# Changing an antibody Fv against ribonuclease P protein component 1

The target is ribonuclease P protein component 1 from Candidatus Lokiarchaeota archaeon.

Target sequence: MKIKPRNIINQKLIGLRVQVLSVHNNLPKWEGLIIDETKNLFIISEKNKKKEIRIPKNGNLFRFYVKNKIIEVNGSLLIGRPEYRIKMKRKY

Starting Fv, numbered sequentially along each chain: VH: QVQLVQSGAEVRKPGASVKVSCKASGDGFRYYIYSWVRQAPGQGLEWMGGILPLLGTENYAQAFQGRVTITANESTSTAYMELSSLRSEDTAIYYCARSDLYYRAFDYWGAGTLVTVSS VL: DIQMTQSPSTLSASIGDRVTITCRASEGIFDFLAWYQQKPGKAPKLLIYKASTLQSGAPSRFSGSGSGTDFTLTISSLQPDDFATYYCQQGLDYPLTFGGGTKLEIK

Structure prediction before any mutation:
């Protein structure tokens, strides 16, 4: 079941639990917590690892666990600095 | 191989405060959640709260909100828990426990610190 | 808060028995479920995480199953070392919460 990324693109993403998925084998490539982001990247603290990794938003599928829901979104829809993305929900 | 070394047993009177320390061995202290879990005599396990030093984020169980403060010192790889306004029902063993930030299962535990609150 | 309900609270069994302990979450927690063993005077010890993944160093006679709200810890052939109290714990959402425990006693 895939959820449309309507609400997630306007959300604060730092601190969220995330899986980064390969579209070719449907297996998680990385699991961790989003600790920072740029326009084009997420910075993720990988589970069971003592380091941070830089993951491109473009070219990856992101699965978020938000409360009791799974939200999968194409990273291309998450492009942009967090301060711009959050403000967009007030546009009209 | 991680060890969590806790400070020694404490005795306090009602109304006082207590601060318990938990020193973690090994690298990467900031990348794990350090939680405090208490167990009163003959009772089950009760999560009090935890800290992720990487983000400085703190989470507390509602029952302890306002009485418990959890802190961490990255330079000494040490987590702390301070419980204020002690009551006799706070008599318990207080465990420090470490979890990863994803599954949040406690893979390493300290030996526990007995805190006794009596008049 | 996510409440974790364990049953039974006490279980009597003999060496060699197959033992099953259950844990129910008040809302779906996917597979964010861990099992612990605790012996008197000792800290709890992680047996299983991610509902069914055996922790390194835990005996292979322990297994976990379930997802969503209903979870099971199974001991395939009970050994003398297995008489202890067992707890489940959810790791999905804060506050992290434990079940009430299941005391496994020798019959």
């Amino acid at each position: 079941m895939k959820i449309k990324p309507r609400n997630i693109i306007n959300q604060k993403l730092i601190g969220l639990r995330v899986q980064v998925l390969s579209v070719h084998n449907n297996l998680p490539k990385w699991e961790g917590l989003i600790i920072d982001e740029t326009k084009n990247l997420f910075i993720i603290s990988e589970k069971n690892k003592k380091k941070e990794i830089r993951i491109p938003k473009n070219g990856n599928l992101f699965r978020f666990y938000v409360k009791n829901k799974i939200i999968e979104v194409n990273g291309s829809l998450l492009i942009g600095r967090p301060e711009y993305r959050i403000k967009m929900k007030r546009k009209y | 191989q991680v060890q969590l070394v806790q400070s020694g047993a404490e005795v306090r009177k009602p109304g006082a405060s207590v601060k318990v320390s938990c020193k973690a061995s090994g690298d990467g202290f900031r990348y794990y959640i350090y939680s405090w879990v208490r167990q009163a005599p003959g009772q089950g396990l009760e999560w009090m709260g935890g800290i992720l030093p990487l983000l400085g984020t703190e989470n507390y169980a509602q029952a302890f909100q306002g009485r418990v403060t959890i802190t961490a010192n990255e330079s000494t790889s040490t987590a702390y828990m301070e419980l204020s306004s002690l009551r006799s029902e706070d008599t318990a063993i207080y465990y420090c426990a470490r979890s990863d930030l994803y599954y949040r299962a406690f893979d390493y535990w300290g030996a526990g610190t007995l805190v006794t609150v009596s008049s | 808060d996510i409440q974790m309900t364990q049953s039974p609270s006490t279980l009597s069994a003999s060496i060699g028995d197959r033992v099953t302990i259950t844990c129910r979450a008040s809302e779906g927690i996917f597979d964010f479920l861990a099992w612990y063993q605790q012996k008197p005077g000792k800290a709890p010890k992680l047996l299983i995480y991610k509902a069914s993944t055996l922790q390194s160093g835990a005996p292979s006679r322990f297994s976990g199953s379930g997802s969503g709200t209903d979870f099971t810890l199974t001991i395939s052939s009970l050994q003398p070392d297995d008489f202890a109290t067992y707890y489940c714990q959810q790791g999905l959402d804060y506050p992290l919460t434990f079940g009430g425990g299941t005391k496994l006693e020798i019959k």

Every structure and binding effect described here is computed rather than measured.

## Heavy-chain L55Y/Y103L, light-chain G91Q

The first candidate carries L55Y/Y103L/G91Q, and predicted affinity falls sharply. Originally, heavy-chain Leu55 and Tyr103 rest against target Ile35 and Lys47, respectively, while the light-chain Gly91 backbone hydrogen-bonds to target Arg17. The candidate cannot be placed reliably, so the starting sequence remains the working design.

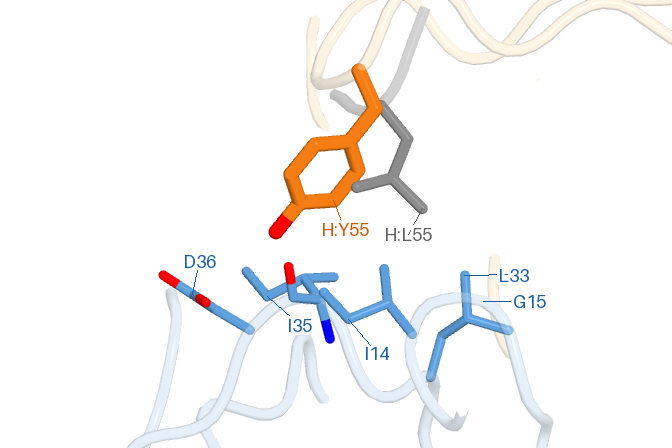
Heavy-chain L55Y overlaid on the earlier pose, with the old side chain gray, the new orange, and target residues including Leu33 and Ile35 blue. Each close-up shows one of several predicted models, with close polar atoms joined by dashes; a bond that most other predictions lack is treated as absent in the text.

## Heavy-chain Y102F, light-chain L92V

The Y102F/L92V candidate is predicted to bind more tightly and becomes the working design. Lacking the hydroxyl, heavy-chain Phe102 in CDR-H3 keeps its backbone bond to target Arg17 and trades target Lys47 for Val18, Gln19 and Tyr65. A nonpolar ring may suit this strand surface better. Light-chain Val92 keeps target Asn68 but loses Lys67; neither change is tested alone.

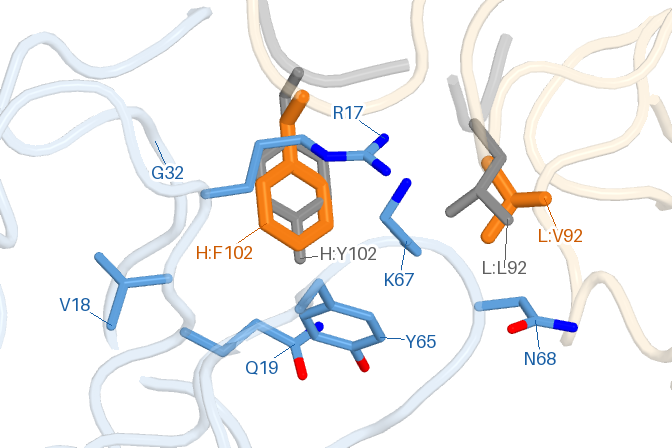
Heavy-chain Y102F and light-chain L92V near target Arg17, Tyr65 and Asn68.

## Heavy-chain Y31M/L101I/F102D

The predicted effect of Y31M/L101I/F102D is a large decrease in binding. No dependable structure emerges. Plausibly, aspartate cannot replace the broad packing of heavy-chain Phe102, nor methionine the hydrogen bond from heavy-chain Tyr31 to target Glu52.

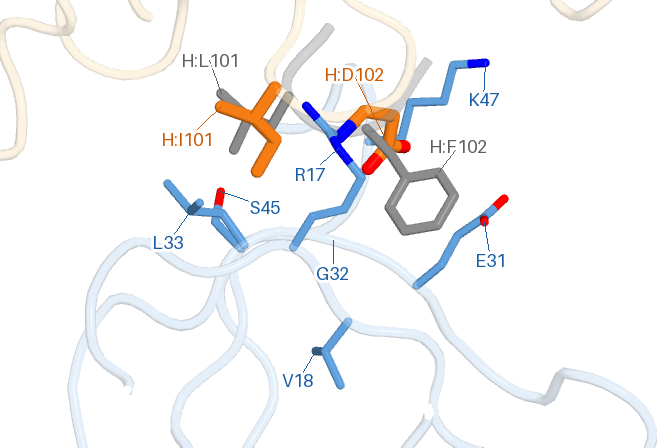
Heavy-chain L101I/F102D near target Arg17, Glu31 and Leu33.

## Light-chain F30Y/D93Y

With F30Y/D93Y, predicted affinity falls. The tyrosines add hydrogen bonds to the target backbone at Asn68, Lys69 and Ile70, but light-chain Glu27 and Val92 lose hold of target Asn68. The new bonds may not repay those losses.

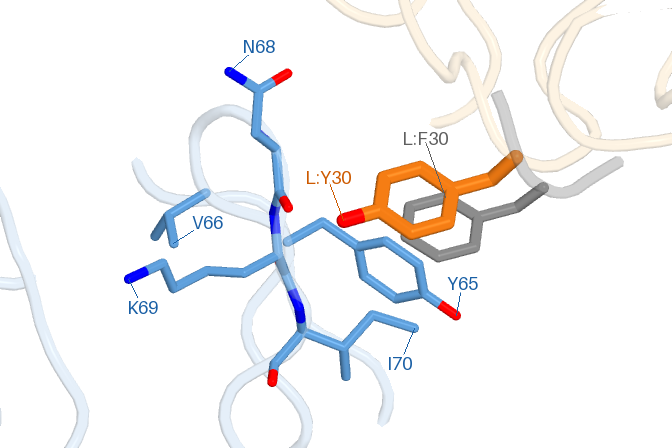
Light-chain F30Y near target Tyr65, Lys69 and Ile70.

## Heavy-chain L101I, light-chain V92L

The L101I/V92L candidate is predicted to bind about as tightly as the working design, which stands. Heavy-chain Ile101 reaches beyond target Leu33 to Gly32, Ser45 and Lys47, while light-chain Leu92 matches valine's contacts. Packing lost elsewhere, at target Ile14 and Lys67, may offset the gain.

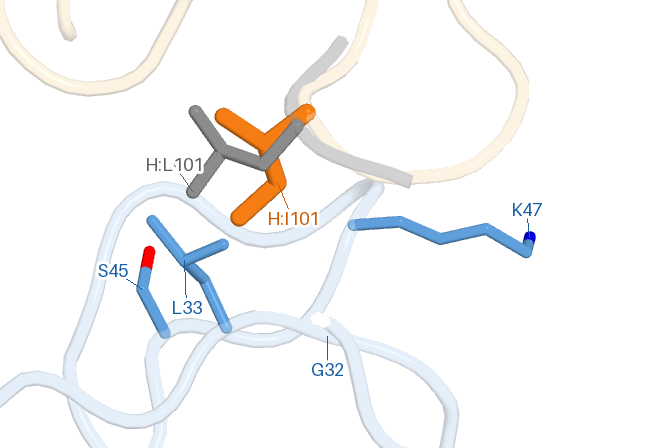
Heavy-chain L101I near target Gly32, Leu33, Ser45 and Lys47.

## Heavy-chain L54S, light-chain F32Q/Y49R

For L54S/F32Q/Y49R, the computed result is a large loss of binding, with no trustworthy pose. Polar residues replace heavy-chain Leu54, which covers target Ile35, and light-chain Phe32, which meets target Arg17 and Tyr65, probably sacrificing packing. Light-chain framework Tyr49 has no steady contact to lose.

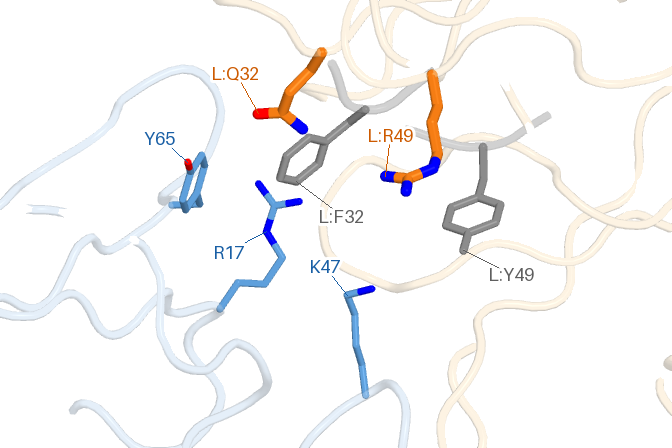
Light-chain F32Q/Y49R near target Arg17, Lys47 and Tyr65.

## Heavy-chain Y103D, light-chain V92L/L96Y

The binder receives Y103D/V92L/L96Y, and predicted affinity drops steeply. Its placement is uncertain, but heavy-chain Tyr103 hydrogen-bonds to target Glu31 in the working design, and aspartate could repel that acid. Light-chain Leu96 lacks stable target contacts, though enlarging it might disturb neighboring loops.

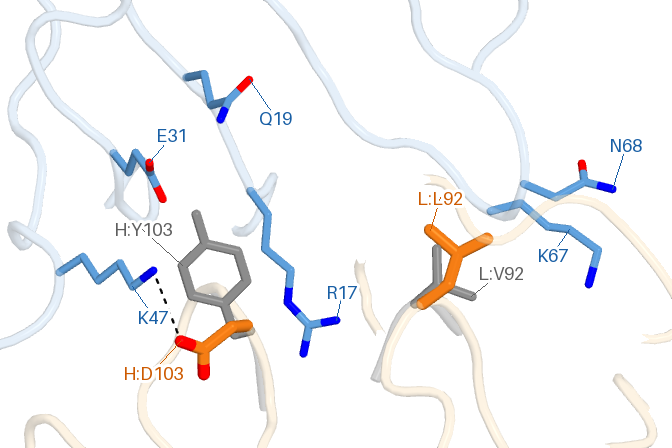
Heavy-chain Y103D and light-chain V92L near target Arg17, Glu31 and Asn68.

## Heavy-chain L54F, light-chain G28N/G91I

The L54F/G28N/G91I candidate is predicted to bind far less tightly. The changed residues keep their contacts, yet heavy-chain Tyr31 loses target Lys50, heavy-chain Leu55 loses target Ile35, and light-chain Phe30 loses target Tyr65. Added bulk may displace these neighbors.

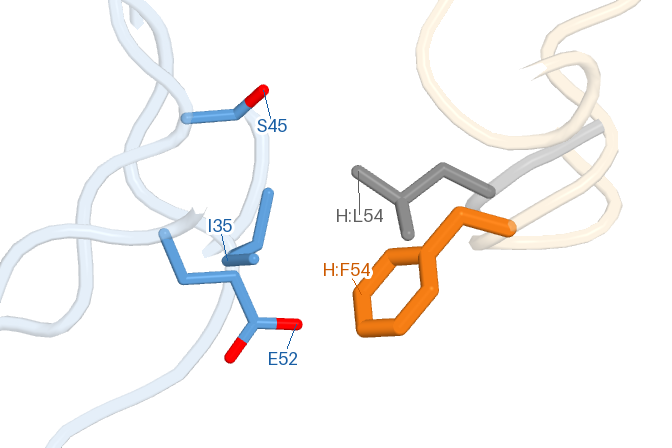
Heavy-chain L54F near target Ile35, Ser45 and Glu52.

## Light-chain G28Q/F30Y

G28Q/F30Y makes essentially no difference to predicted binding and is not kept. Both CDR-H3-independent changes lie in CDR-L1 and gain hydrogen bonds to target Asn68, but the ring leaves target Tyr65 and Lys69. Polar gains and packing losses may cancel.

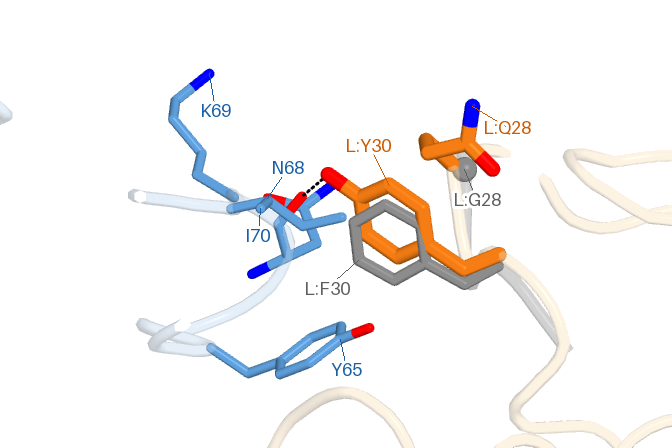
Light-chain G28Q/F30Y near target Asn68 and Ile70.

## Heavy-chain L101D/F102H, light-chain F30H

With L101D/F102H/F30H, predicted affinity plunges, and no reliable complex results. Hydrophobic side chains covering target Leu33, Val18 and Ile70 all become more polar, which probably suits those surfaces poorly.

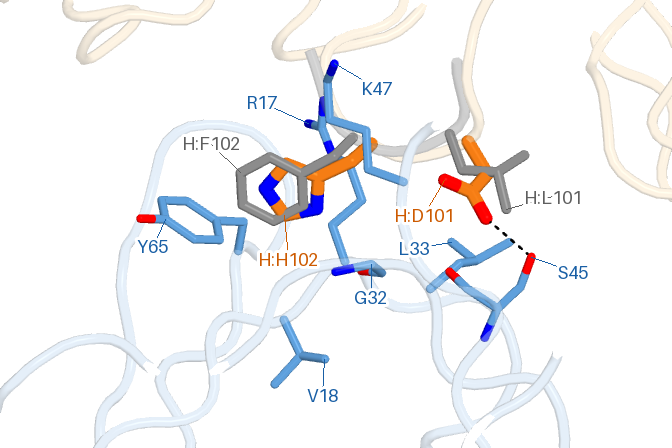
Heavy-chain L101D/F102H near target Arg17, Val18 and Leu33.

## Heavy-chain L54I/L101V, light-chain D93T

The L54I/L101V/D93T candidate is predicted to bind more tightly and becomes the working design. Heavy-chain Ile54 retains target Ile35, heavy-chain Val101 adds target Gly32 to Leu33, and light-chain Thr93 stays against target Lys67. These beta-branched residues may steady the loops, but the contacts alone hardly explain the gain.

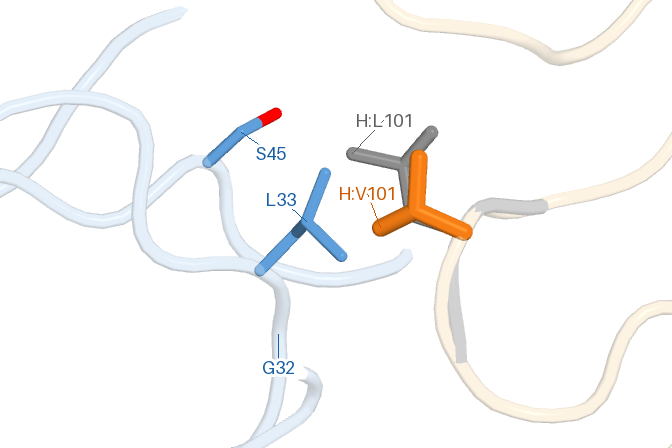
Heavy-chain L101V near target Gly32, Leu33 and Ser45.

## Heavy-chain G28P/L52I, light-chain G91A

The predicted effect of G28P/L52I/G91A is an increase in binding, and all three changes carry forward. In CDR-H1, heavy-chain Pro28 settles against target Lys50, which glycine only grazes, and heavy-chain Asp27 regains a salt bridge to that lysine. Heavy-chain Ile52 remains marginal, and light-chain Ala91 preserves the backbone bond to target Arg17. Replacing glycines may stiffen the loops helpfully.

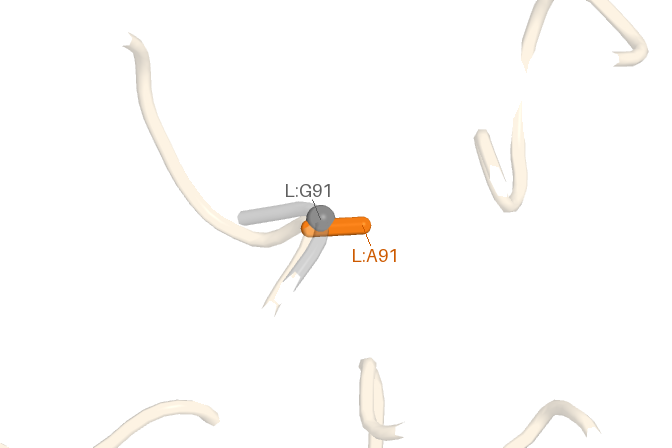
Light-chain G91A, with no target residue near enough to draw.

## Heavy-chain F102Y, light-chain V92P

The binder takes on F102Y/V92P, and predicted affinity falls. Heavy-chain Tyr102 gives up target Val18 and Gln19. Light-chain Pro92 and Ala91 both lose their backbone bonds to target Arg17, suggesting that proline reshapes CDR-L3.

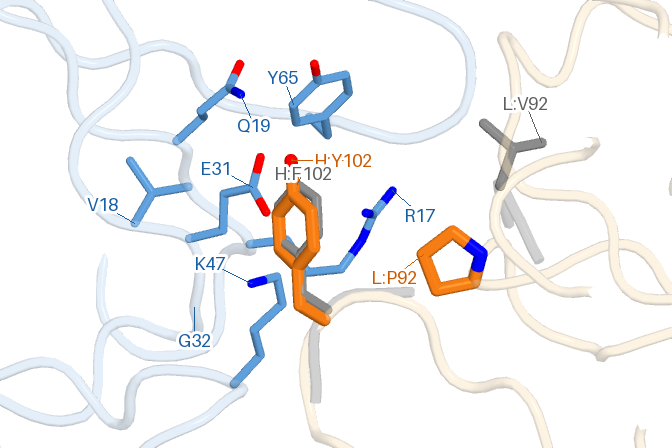
Heavy-chain F102Y and light-chain V92P near target Arg17, Val18 and Gln19.

## Heavy-chain F102G, light-chain V92L

The F102G/V92L candidate is predicted to bind far less tightly and finds no convincing pose. Because light-chain Leu92 is tolerated earlier, removing the heavy-chain Phe102 ring is the likelier cause.

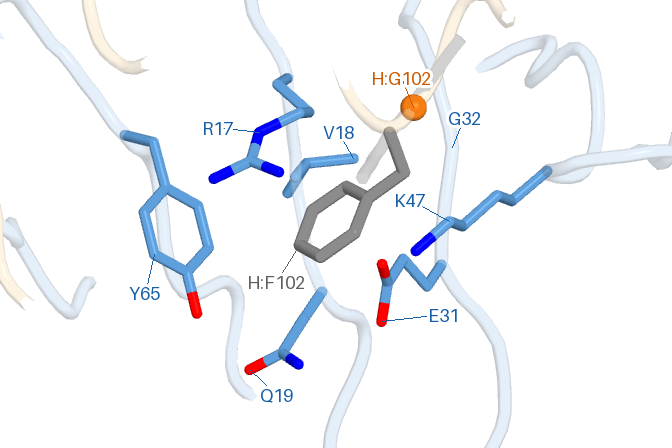
Heavy-chain F102G near target Arg17, Gly32 and Tyr65.

## Heavy-chain F102W, light-chain G28N/F30D

For F102W/G28N/F30D, the computed result is a large decrease in binding. Heavy-chain Trp102 keeps phenylalanine's contacts, but adjacent Tyr103 loses target Glu31. Light-chain Asp30 abandons target Tyr65, Asn68 and Lys69 and merely brushes Ile70. Crowding and lost aromatic packing could both contribute.

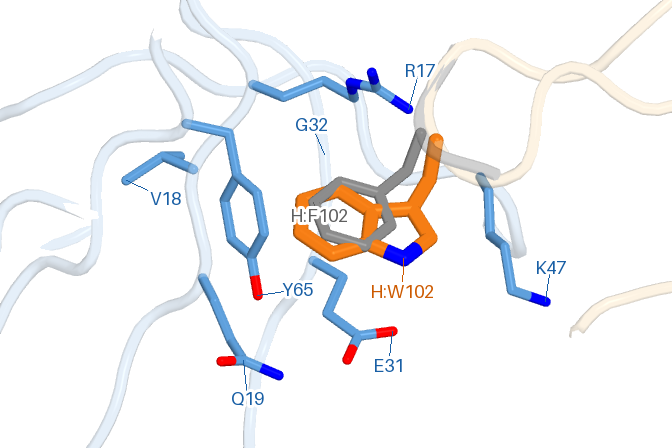
Heavy-chain F102W near target Arg17, Glu31 and Tyr65.

## Heavy-chain Y103L, light-chain T93S

With Y103L/T93S, predicted affinity holds steady, and the working design stays. Heavy-chain Leu103 keeps target Lys47 but loses Glu31, suggesting that the hydrogen bond there is dispensable. Light-chain Ser93 still meets target Lys67.

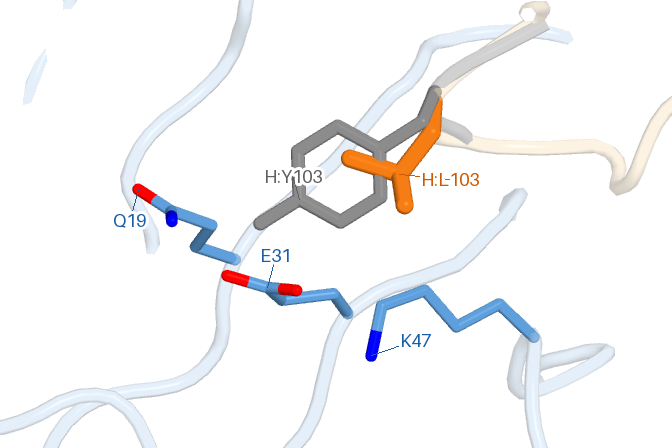
Heavy-chain Y103L near target Gln19, Glu31 and Lys47.

## Heavy-chain D100Q, light-chain A91Q/T93W

The predicted effect of D100Q/A91Q/T93W is a large decrease in binding. Light-chain Trp93 adds target Val66, but heavy-chain Gln100 and Phe102 withdraw from target Lys47. Removing a negative charge beside that lysine may hurt, as may the bulk of light-chain Gln91, despite its intact backbone bond.

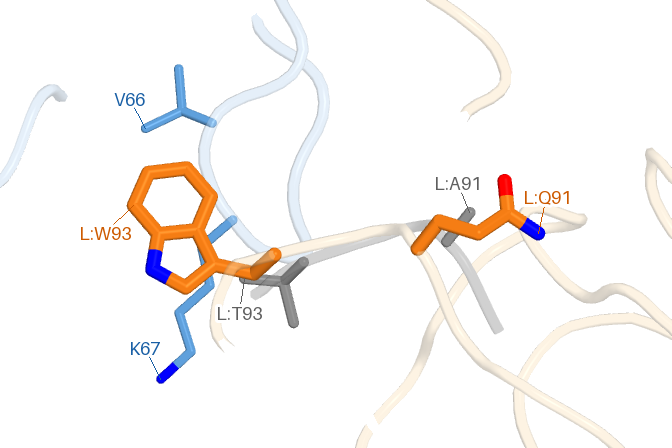
Light-chain A91Q/T93W near target Val66 and Lys67.

## The resulting design

The best design combines heavy-chain G28P/L52I/L54I/L101V/Y102F with light-chain G91A/L92V/D93T and is predicted to bind far better than the start.

Final sequence: VH: QVQLVQSGAEVRKPGASVKVSCKASGDPFRYYIYSWVRQAPGQGLEWMGGIIPILGTENYAQAFQGRVTITANESTSTAYMELSSLRSEDTAIYYCARSDVFYRAFDYWGAGTLVTVSS VL: DIQMTQSPSTLSASIGDRVTITCRASEGIFDFLAWYQQKPGKAPKLLIYKASTLQSGAPSRFSGSGSGTDFTLTISSLQPDDFATYYCQQAVTYPLTFGGGTKLEIK

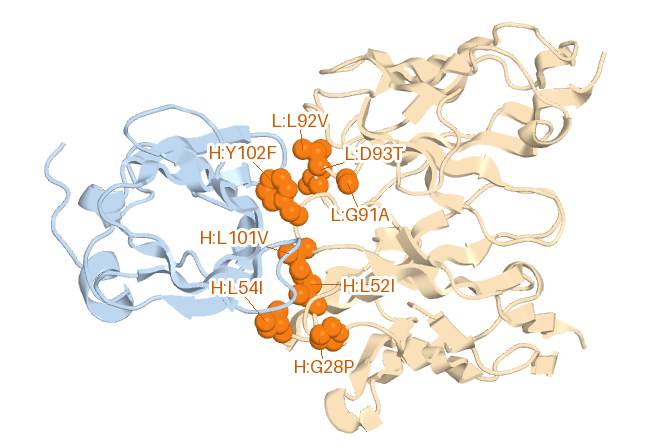
The final complex, with the target pale blue, the binder pale orange and changed side chains as orange spheres.

## What this target wants

Because changes come in groups, individual preferences are inferred. The predictions favor phenylalanine at heavy-chain 102, lying across the strands around target Arg17 and Gly32, and aromatic rings at light-chain 30 and 32 near target Tyr65. They favor a small residue at light-chain 91 and valine or leucine at 92, both bonding to target Arg17 through their backbones.

Aliphatic residues at heavy-chain 54, 55 and 101 suit target Leu33 and Ile35. Heavy-chain Asp27 and Pro28 engage target Lys50, while heavy-chain Arg30 pairs with target Glu52.

The predictions disfavor acids at heavy-chain 101 through 103 or light-chain 30, loss of the heavy-chain 102 ring, bulk at light-chain 91 and proline at light-chain 92. Extra hydrogen bonds bring no predicted benefit here when they cost existing packing.